Designing a minibinder for a ferredoxin oxidoreductase subunit

Our target is the delta subunit of 2-oxoglutarate ferredoxin oxidoreductase from the archaeal family Desulfurococcaceae.

The target sequence, which may be one domain of that subunit: MAHALSLISKENKKYRVNVIIDRCKECGLCINICPVKVLSKSGILNKNGYRPPDPVNIEKCIGCRLCEYSCPDFAIFVEGVGK

We start from this 94-residue minibinder: SPEMEKDVREAVEILEKLSPELKRKLIEVVEKARKDPSEESMDELQEVMGRTVRLARDKLMNGSEEERKMADRLMDLLPKIYLALYMMYEAANQ

Here is the predicted structure of the unmutated complex.
């Protein structure tokens, strides 16, 4: 419990998008940069009072990792599924 | 496409001021991905896009007012350029 990470994780057949909930400071860069609108503001309020992104349209994810590159808090990352 | 070419020109103009090295690399990888839409050219494109997005992010956080405005515009342009090239790659390799 004390060491558990709270994670939002969604995947399509090729890619998984992971959000480390308590690292996010709600800057909005990842939501704005996604070319295919995978991410939106979640309904979750993290322990510091911020709403992290939720990959609500994960089926649209093309694995470009722009969201990951934009995050100043390293709260979001993309990985390949399988293999 | 004429829209992608316009977006690239604007991004290049911004990068001339922020990082001439990244300007040169972006021109190179965009042209390669356009002419040879392959896994290799898209991997090279993604690497340069990552470096450029990180530069824009750093300028948004730590830049002058003028640099922040330029970085904000880059953050709008870069995903449009990437998507256009990605769609060309998908069409050529599907």
């Amino acid at each position: 419990m004390a060491h558990a990470l709270s994670l939002i994780s969604k995947e399509n057949k090729k890619y998984r998008v992971n959000v480390i909930i308590d690292r996010c400071k709600e800057c909005g860069l990842c939501i704005n940069i996604c070319p295919v609108k995978v991410l939106s503001k979640s309904g979750i309020l993290n322990k510091n009072g911020y709403r992290p992104p939720d990959p609500v349209n994960i089926e649209k994810c093309i694995g470009c990792r722009l969201c990951e590159y934009s995050c100043p808090d390293f709260a979001i990352f993309v990985e390949g599924v399988g293999k | 496409s004429p829209e992608m070419e316009k977006d690239v020109r604007e991004a290049v103009e911004i990068l001339e001021k922020l990082s001439p090295e990244l300007k040169r690399k972006l021109i190179e990888v965009v042209e390669k991905a356009r002419k040879d839409p392959s896994e290799e050219s898209m991997d090279e494109l993604q690497e340069v896009m990552g470096r450029t997005v990180r530069l824009a992010r750093d300028k948004l956080m730590n830049g002058s007012e003028e640099e922040r405005k330029m970085a904000d515009r880059l953050m709008d342009l870069l995903p449009k350029i990437y998507l256009a090239l990605y769609m060309m790659y998908e069409a050529a390799n599907q």

The site on the target is largely nonpolar. Its helices contribute L29, I33, L66, Y69 and S70, and its loops contribute P35, V36, I62, C64, R65, C71, P72 and F74. The binder faces it with helices 3 and 4. Every structure and binding outcome we discuss is computed, not measured. Each variant is made from the best design so far, which we call the incumbent, and is judged against it.

1. We begin with P79->A in binder helix 4, where the proline rests against target I33 and P35. For this variant, predicted affinity falls relative to the incumbent. Alanine keeps I33 but no longer reaches P35. Although alanine usually suits a helix better, the proline ring probably fills a space here that a methyl group cannot.

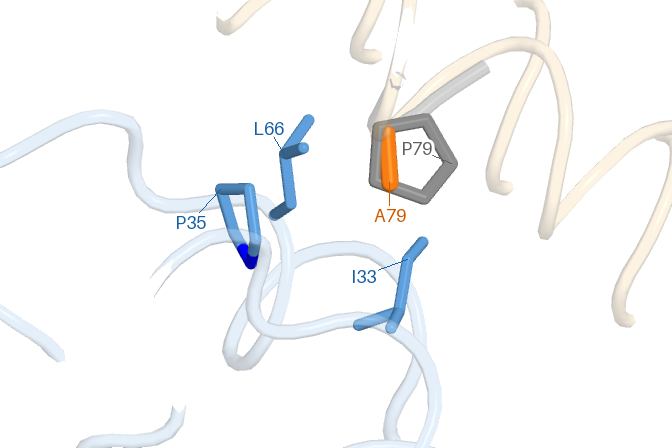
P79->A beside target I33, P35 and L66, with the old side chain gray, the new one orange and target residues blue. Only one of the repeated predictions is pictured each time, with dashes for its possible hydrogen bonds; a bond that most other predictions lack is treated as absent in the text.

2. Next is R54->L in helix 3, where the arginine lies against the ring of target Y69. The model reports greatly impaired binding. Leucine still touches Y69, and binder R57 even adds a contact with target C71, so the contacts do not explain the loss. Arginine's long reach and flat, charged tip may suit the aromatic ring better.

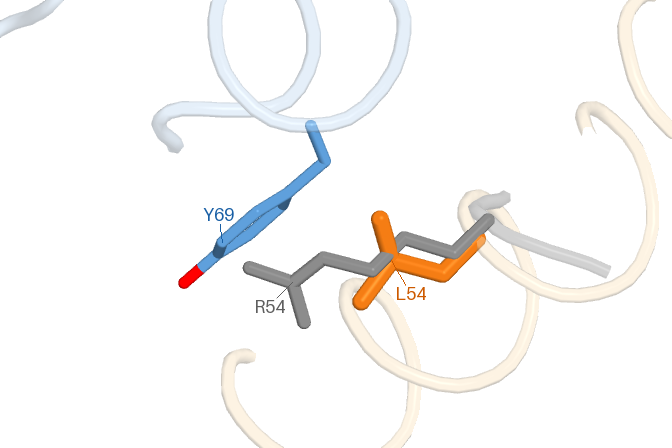
R54->L with target Y69.

3. In helix 4 we take L83->M, replacing a leucine that sits on target P35. The binder is predicted to underperform the incumbent. Methionine keeps P35 and extends to V36, so we see that touching more of the target need not help. Perhaps the flexible chain costs more to hold in place than the compact leucine.

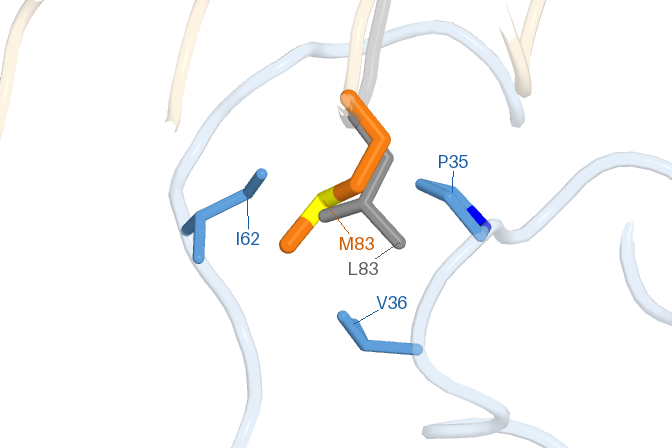
L83->M near target P35, V36 and I62.

4. L83->Q changes that same leucine on target P35. In silico, this should lower affinity sharply. Glutamine forms a hydrogen bond to the backbone of P35 but gives up the packing against it. That looks like a poor trade, since a polar group must shed water to make such a bond.

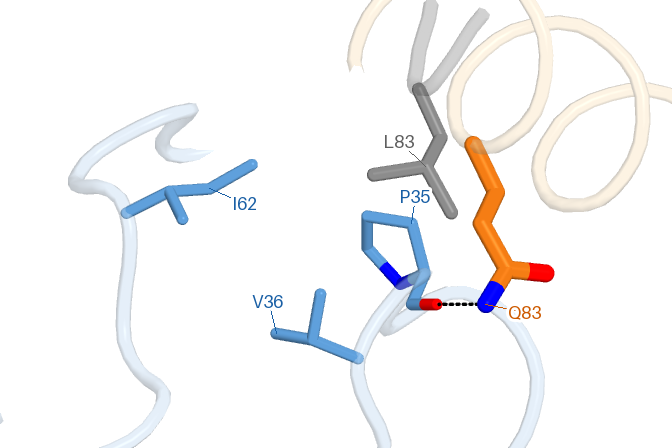
L83->Q near target P35, V36 and I62.

5. Now we pair R54->W with L83->M, at the residues that meet target Y69 and P35 respectively. Predicted affinity drops far below the incumbent's. Tryptophan lies on Y69 and hydrogen-bonds to its backbone, methionine covers P35 and V36, and binder Q46 and R57 add contacts with target C64 and C71. These richer contacts do not account for the result. Because L83->M alone costs less, the tryptophan probably adds a penalty of its own.

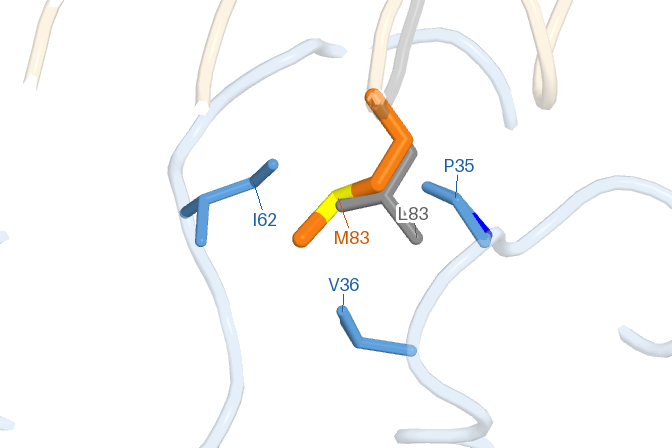
L83->M, one mutation of the pair, with target P35, V36 and I62.

6. G50->P in helix 3 comes with M75->E in helix 4. The glycine only grazes target Y69, while the methionine spans L29 and I33. The model gives severely impaired binding. Proline now presses on Y69, glutamate keeps only I33, and binder Q46 loses its hydrogen bond to the backbone of target G63. Proline may distort the helix, and a charge may sit badly on this greasy patch, but we cannot separate the two.

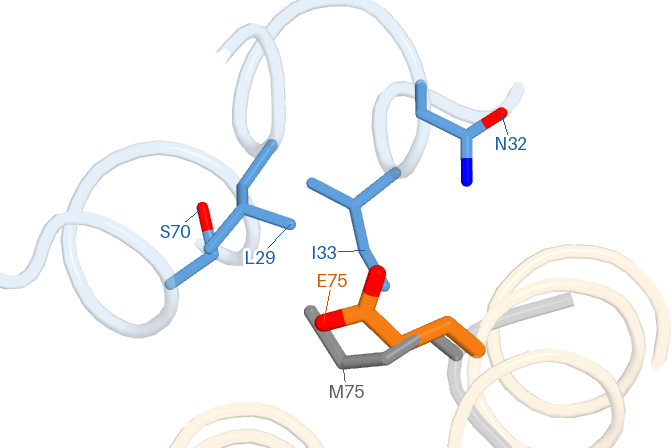
M75->E among target L29, N32, I33 and S70.

7. Here we combine Q46->Y and P79->V. The glutamine, in helix 3, hydrogen-bonds to the backbone of target G63 and C64, and the proline meets I33 and P35. The binder is expected to do far worse than the incumbent. The model cannot place it with confidence, so we have no new contacts to read. Losing the glutamine's amide or changing the proline's shape could each be responsible.

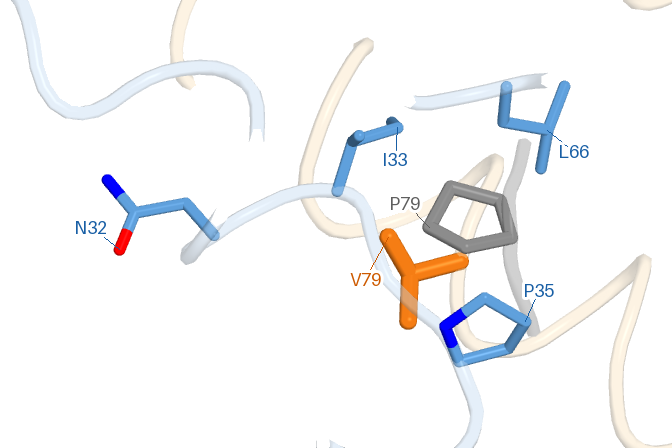
P79->V with target N32, I33, P35 and L66.

8. This variant carries R57->Q and L83->P. In helix 3, R57 hydrogen-bonds to the backbone of target Y69 and C71 while lying against S70 and P72; L83 sits on P35. In silico, the pair should greatly reduce affinity. No reliable binding arrangement emerges. Glutamine may be too short to replace arginine, and a second proline may disrupt helix 4.

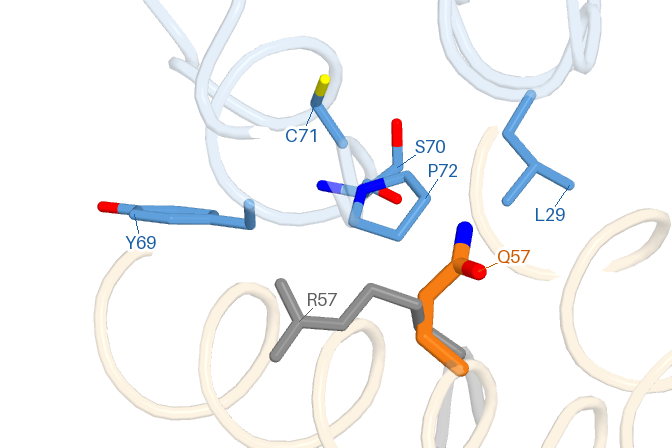
R57->Q, with the variant laid onto the earlier design's pose, beside target L29, Y69, S70, C71 and P72.

9. We turn to R57->F with P79->G, changing the arginine that bonds to target Y69 and C71 and the proline that meets I33 and P35. Predicted affinity falls steeply, and the binder's position is again uncertain. Phenylalanine has no side-chain hydrogen-bond donor and glycine has no side chain to pack, so both are plausible causes.

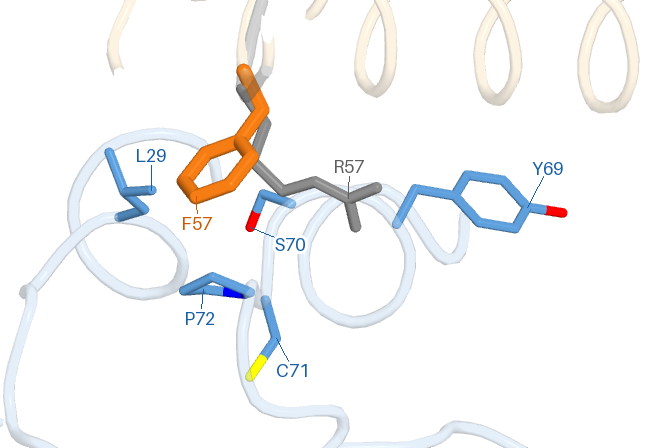
R57->F beside target L29, Y69, S70, C71 and P72.

10. Y82->F removes just the hydroxyl from a helix 4 tyrosine that lies over target I62 and C64. The computed result is weaker binding. The ring keeps both partners, and binder Q46 gains a contact with C64. The hydroxyl seems to matter, although the contacts do not show why.

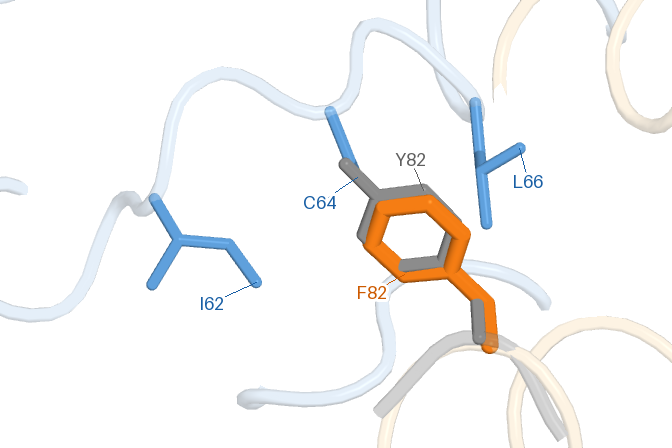
Y82->F with target I62, C64 and L66.

11. Next we have L60->I and Y86->W. The leucine, in helix 3, just brushes target L29, and the tyrosine, in helix 4, leans on I62. The model puts this binder behind the incumbent. Isoleucine makes no lasting contact with the target, while the larger tryptophan still meets only I62. The pair seems to buy no new packing, though we cannot say which mutation carries the cost.

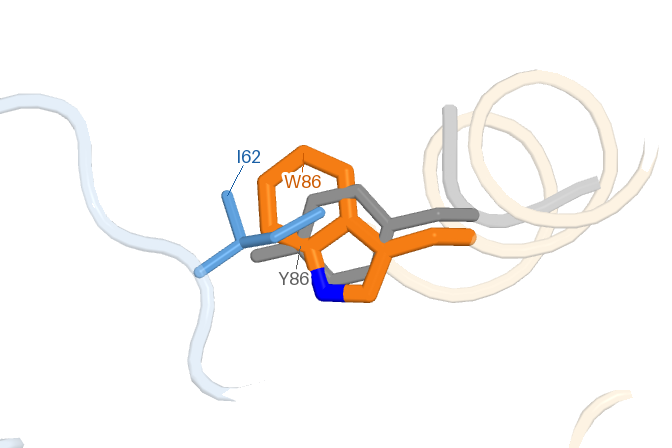
Y86->W with target I62.

12. R57->W, on its own, replaces the arginine that bonds to the backbone of target Y69 and C71. In silico, this should cut affinity drastically. The model finds no convincing placement for the binder. With a single mutation we can assign the loss to position 57, where a rigid indole probably cannot reproduce the reach and multiple donors of arginine.

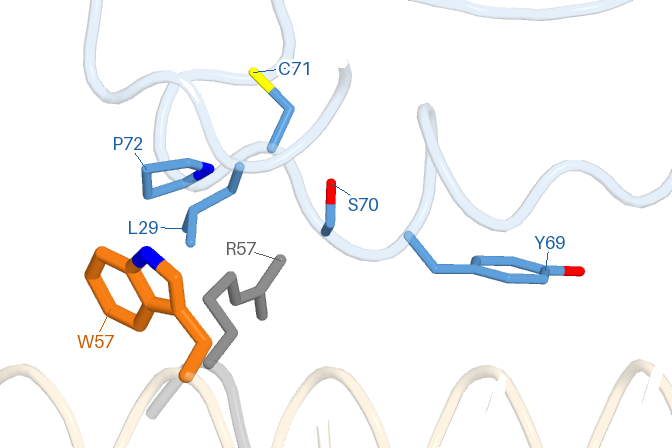
R57->W beside target L29, Y69, S70, C71 and P72.

13. With L83->F we return to the leucine on target P35. Predicted affinity declines relative to the incumbent. Like methionine, phenylalanine touches both P35 and V36, and like methionine it costs less than glutamine. This suggests that packing on P35 is useful, while extra reach toward V36 does not pay.

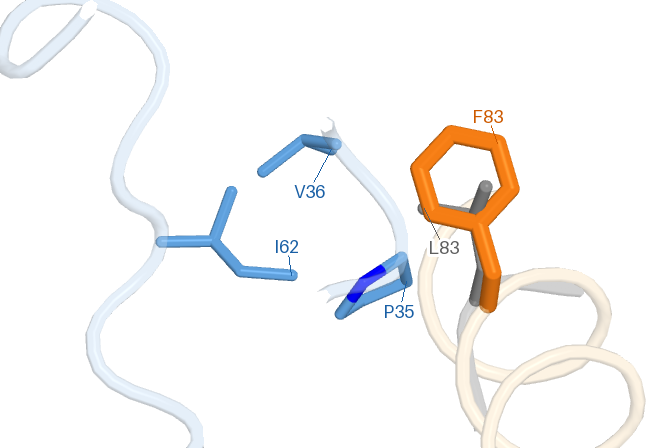
L83->F near target P35, V36 and I62.

14. R57->Y puts a phenol in place of the arginine at target Y69, S70, C71 and P72. The model returns much poorer binding, with no trustworthy arrangement of the complex. A hydroxyl apparently cannot stand in for the guanidinium group. All the substitutions here fit the idea that arginine anchors the binder through the target's backbone carbonyls.

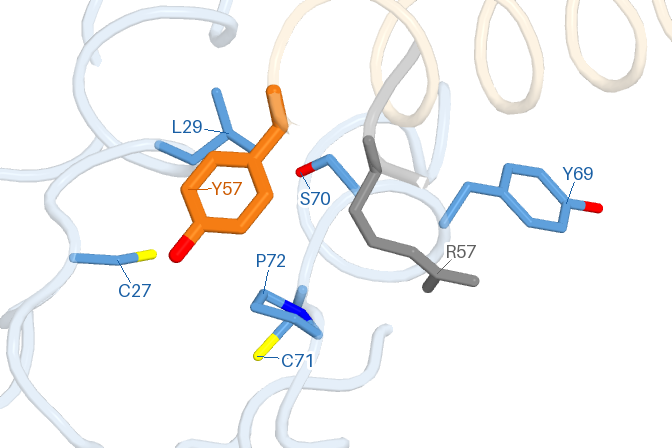
R57->Y among target C27, L29, Y69, S70, C71 and P72.

15. Y82->M replaces the ring that covers target I62 and C64. The binder is predicted to fall well short of the incumbent. Methionine keeps C64 and finds L66, but lets go of I62. Since phenylalanine holds I62 and loses less, a broad aromatic face probably matters here.

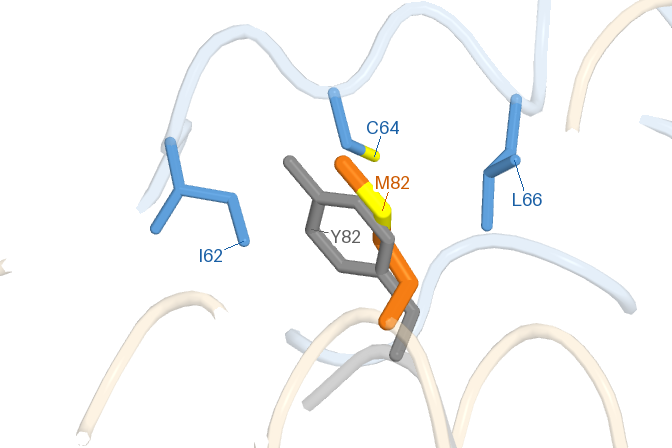
Y82->M with target I62, C64 and L66.

16. Now consider L60->F, at the leucine that skims target L29. In silico, this should lower affinity substantially. The ring does settle against L29, but binder M75 loses its contact with target I33. In this setting, the new contact may come at the expense of neighboring packing.

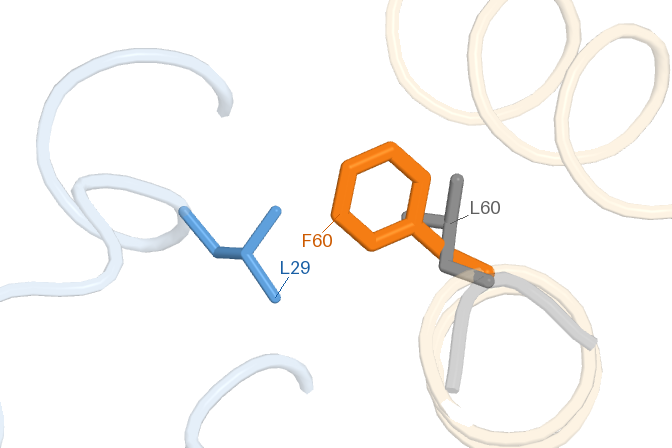
L60->F with target L29.

17. D76->Q changes a helix 4 aspartate that has no consistent contact with the target. For this variant, predicted affinity rises, and it becomes the incumbent. Glutamine makes no consistent contact either, so the effect is presumably indirect. It is a better helix former than aspartate and removes a negative charge, either of which might help.

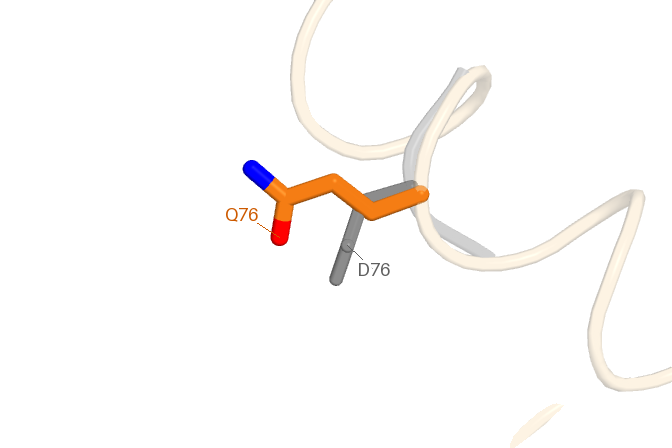
D76->Q, with no target residue close enough to be drawn.

18. On the D76->Q background we make M75->F and L83->K. In this incumbent, M75 touches only target I33, and L83 rests on P35. Modelled binding is essentially unchanged, so we keep the incumbent. Phenylalanine reaches L29, I33 and S70, and lysine keeps P35, presumably through its hydrocarbon stem. Binder Y82 gains target L66, while Q46 loses its bond to G63. A gain and a loss may cancel, or both mutations may be neutral.

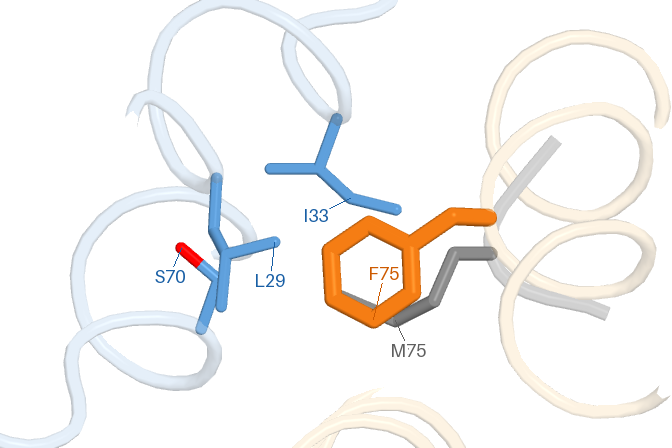
M75->F with target L29, I33 and S70.

19. Also on that background, we make L45->F and L60->Y, both in helix 3. L45 has no persistent target contact, and L60 only brushes target L29. The binder is predicted to outperform the incumbent, and both mutations are kept. Tyrosine sits against L29, while F45 stays off the target. Binder M75 regains L29, M49 meets target L66, and Q46 trades its bond to G63 for one to Y69, which suggests a small resettling of the interface. Given the earlier L60->F result, an aromatic ring alone seems insufficient; the hydroxyl, F45 or the Q76 background could make the difference.

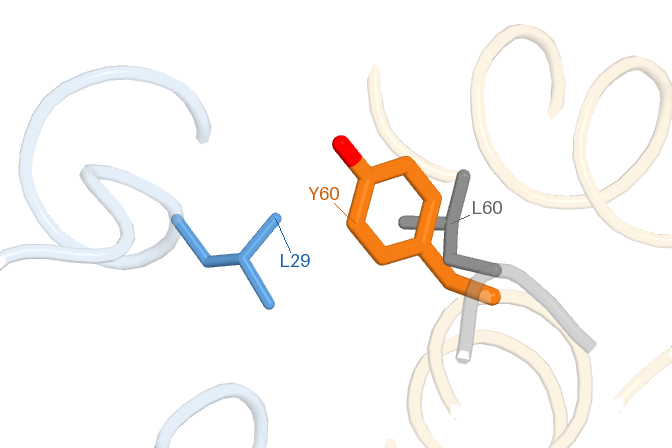
L60->Y with target L29.

The best design overall carries L45->F, L60->Y and D76->Q. It is predicted to bind far better than the starting design, with a confidently modelled interface.

Its sequence: SPEMEKDVREAVEILEKLSPELKRKLIEVVEKARKDPSEESMDEFQEVMGRTVRLARDKYMNGSEEERKMADRLMQLLPKIYLALYMMYEAANQ

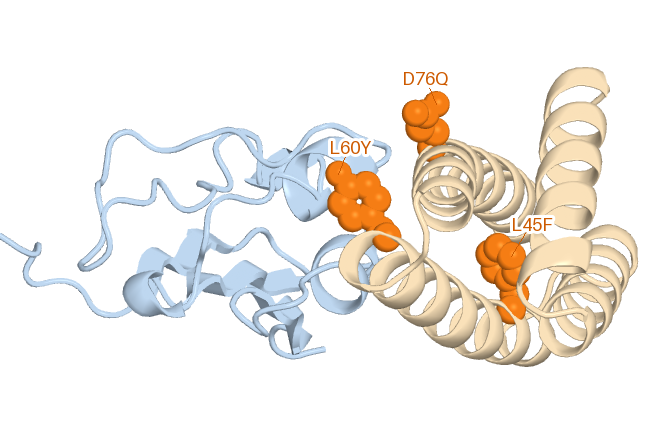
The final complex, with the target pale blue, the binder pale orange and side chains that differ from the start shown as orange spheres.

So what does this target want from a binder? On helix 3, the predictions favor arginine at 57, bonding to the backbone of target Y69 and C71, and arginine at 54, against Y69. Around them, binder V53 covers target I33, Y69 and S70, M61 meets P72, and M49 meets L66, though none of these three is varied. Binder Q46 supplies hydrogen bonds to target C64 and Y69.

On helix 4, the predictions favor proline at 79 against target I33 and P35, tyrosine at 82 over I62, C64 and L66, and leucine at 83 on P35. Binder Y86 adds a ring against I62. Position 75 appears to want a nonpolar side chain for target L29 and I33; phenylalanine there is tolerated together with lysine at 83. Glutamine is favored over aspartate at 76, and tyrosine at 60 is favored in company with phenylalanine at 45.

The predictions argue against replacing either arginine, shrinking P79, removing the ring or hydroxyl of Y82, or trading the packing at 83 for a hydrogen bond. New prolines in these helices and a negative charge at 75 are suspect, although we see them only in pairs. Above all, extra contacts alone do not promise better predicted binding, and a residue that stays clear of the target can still improve it.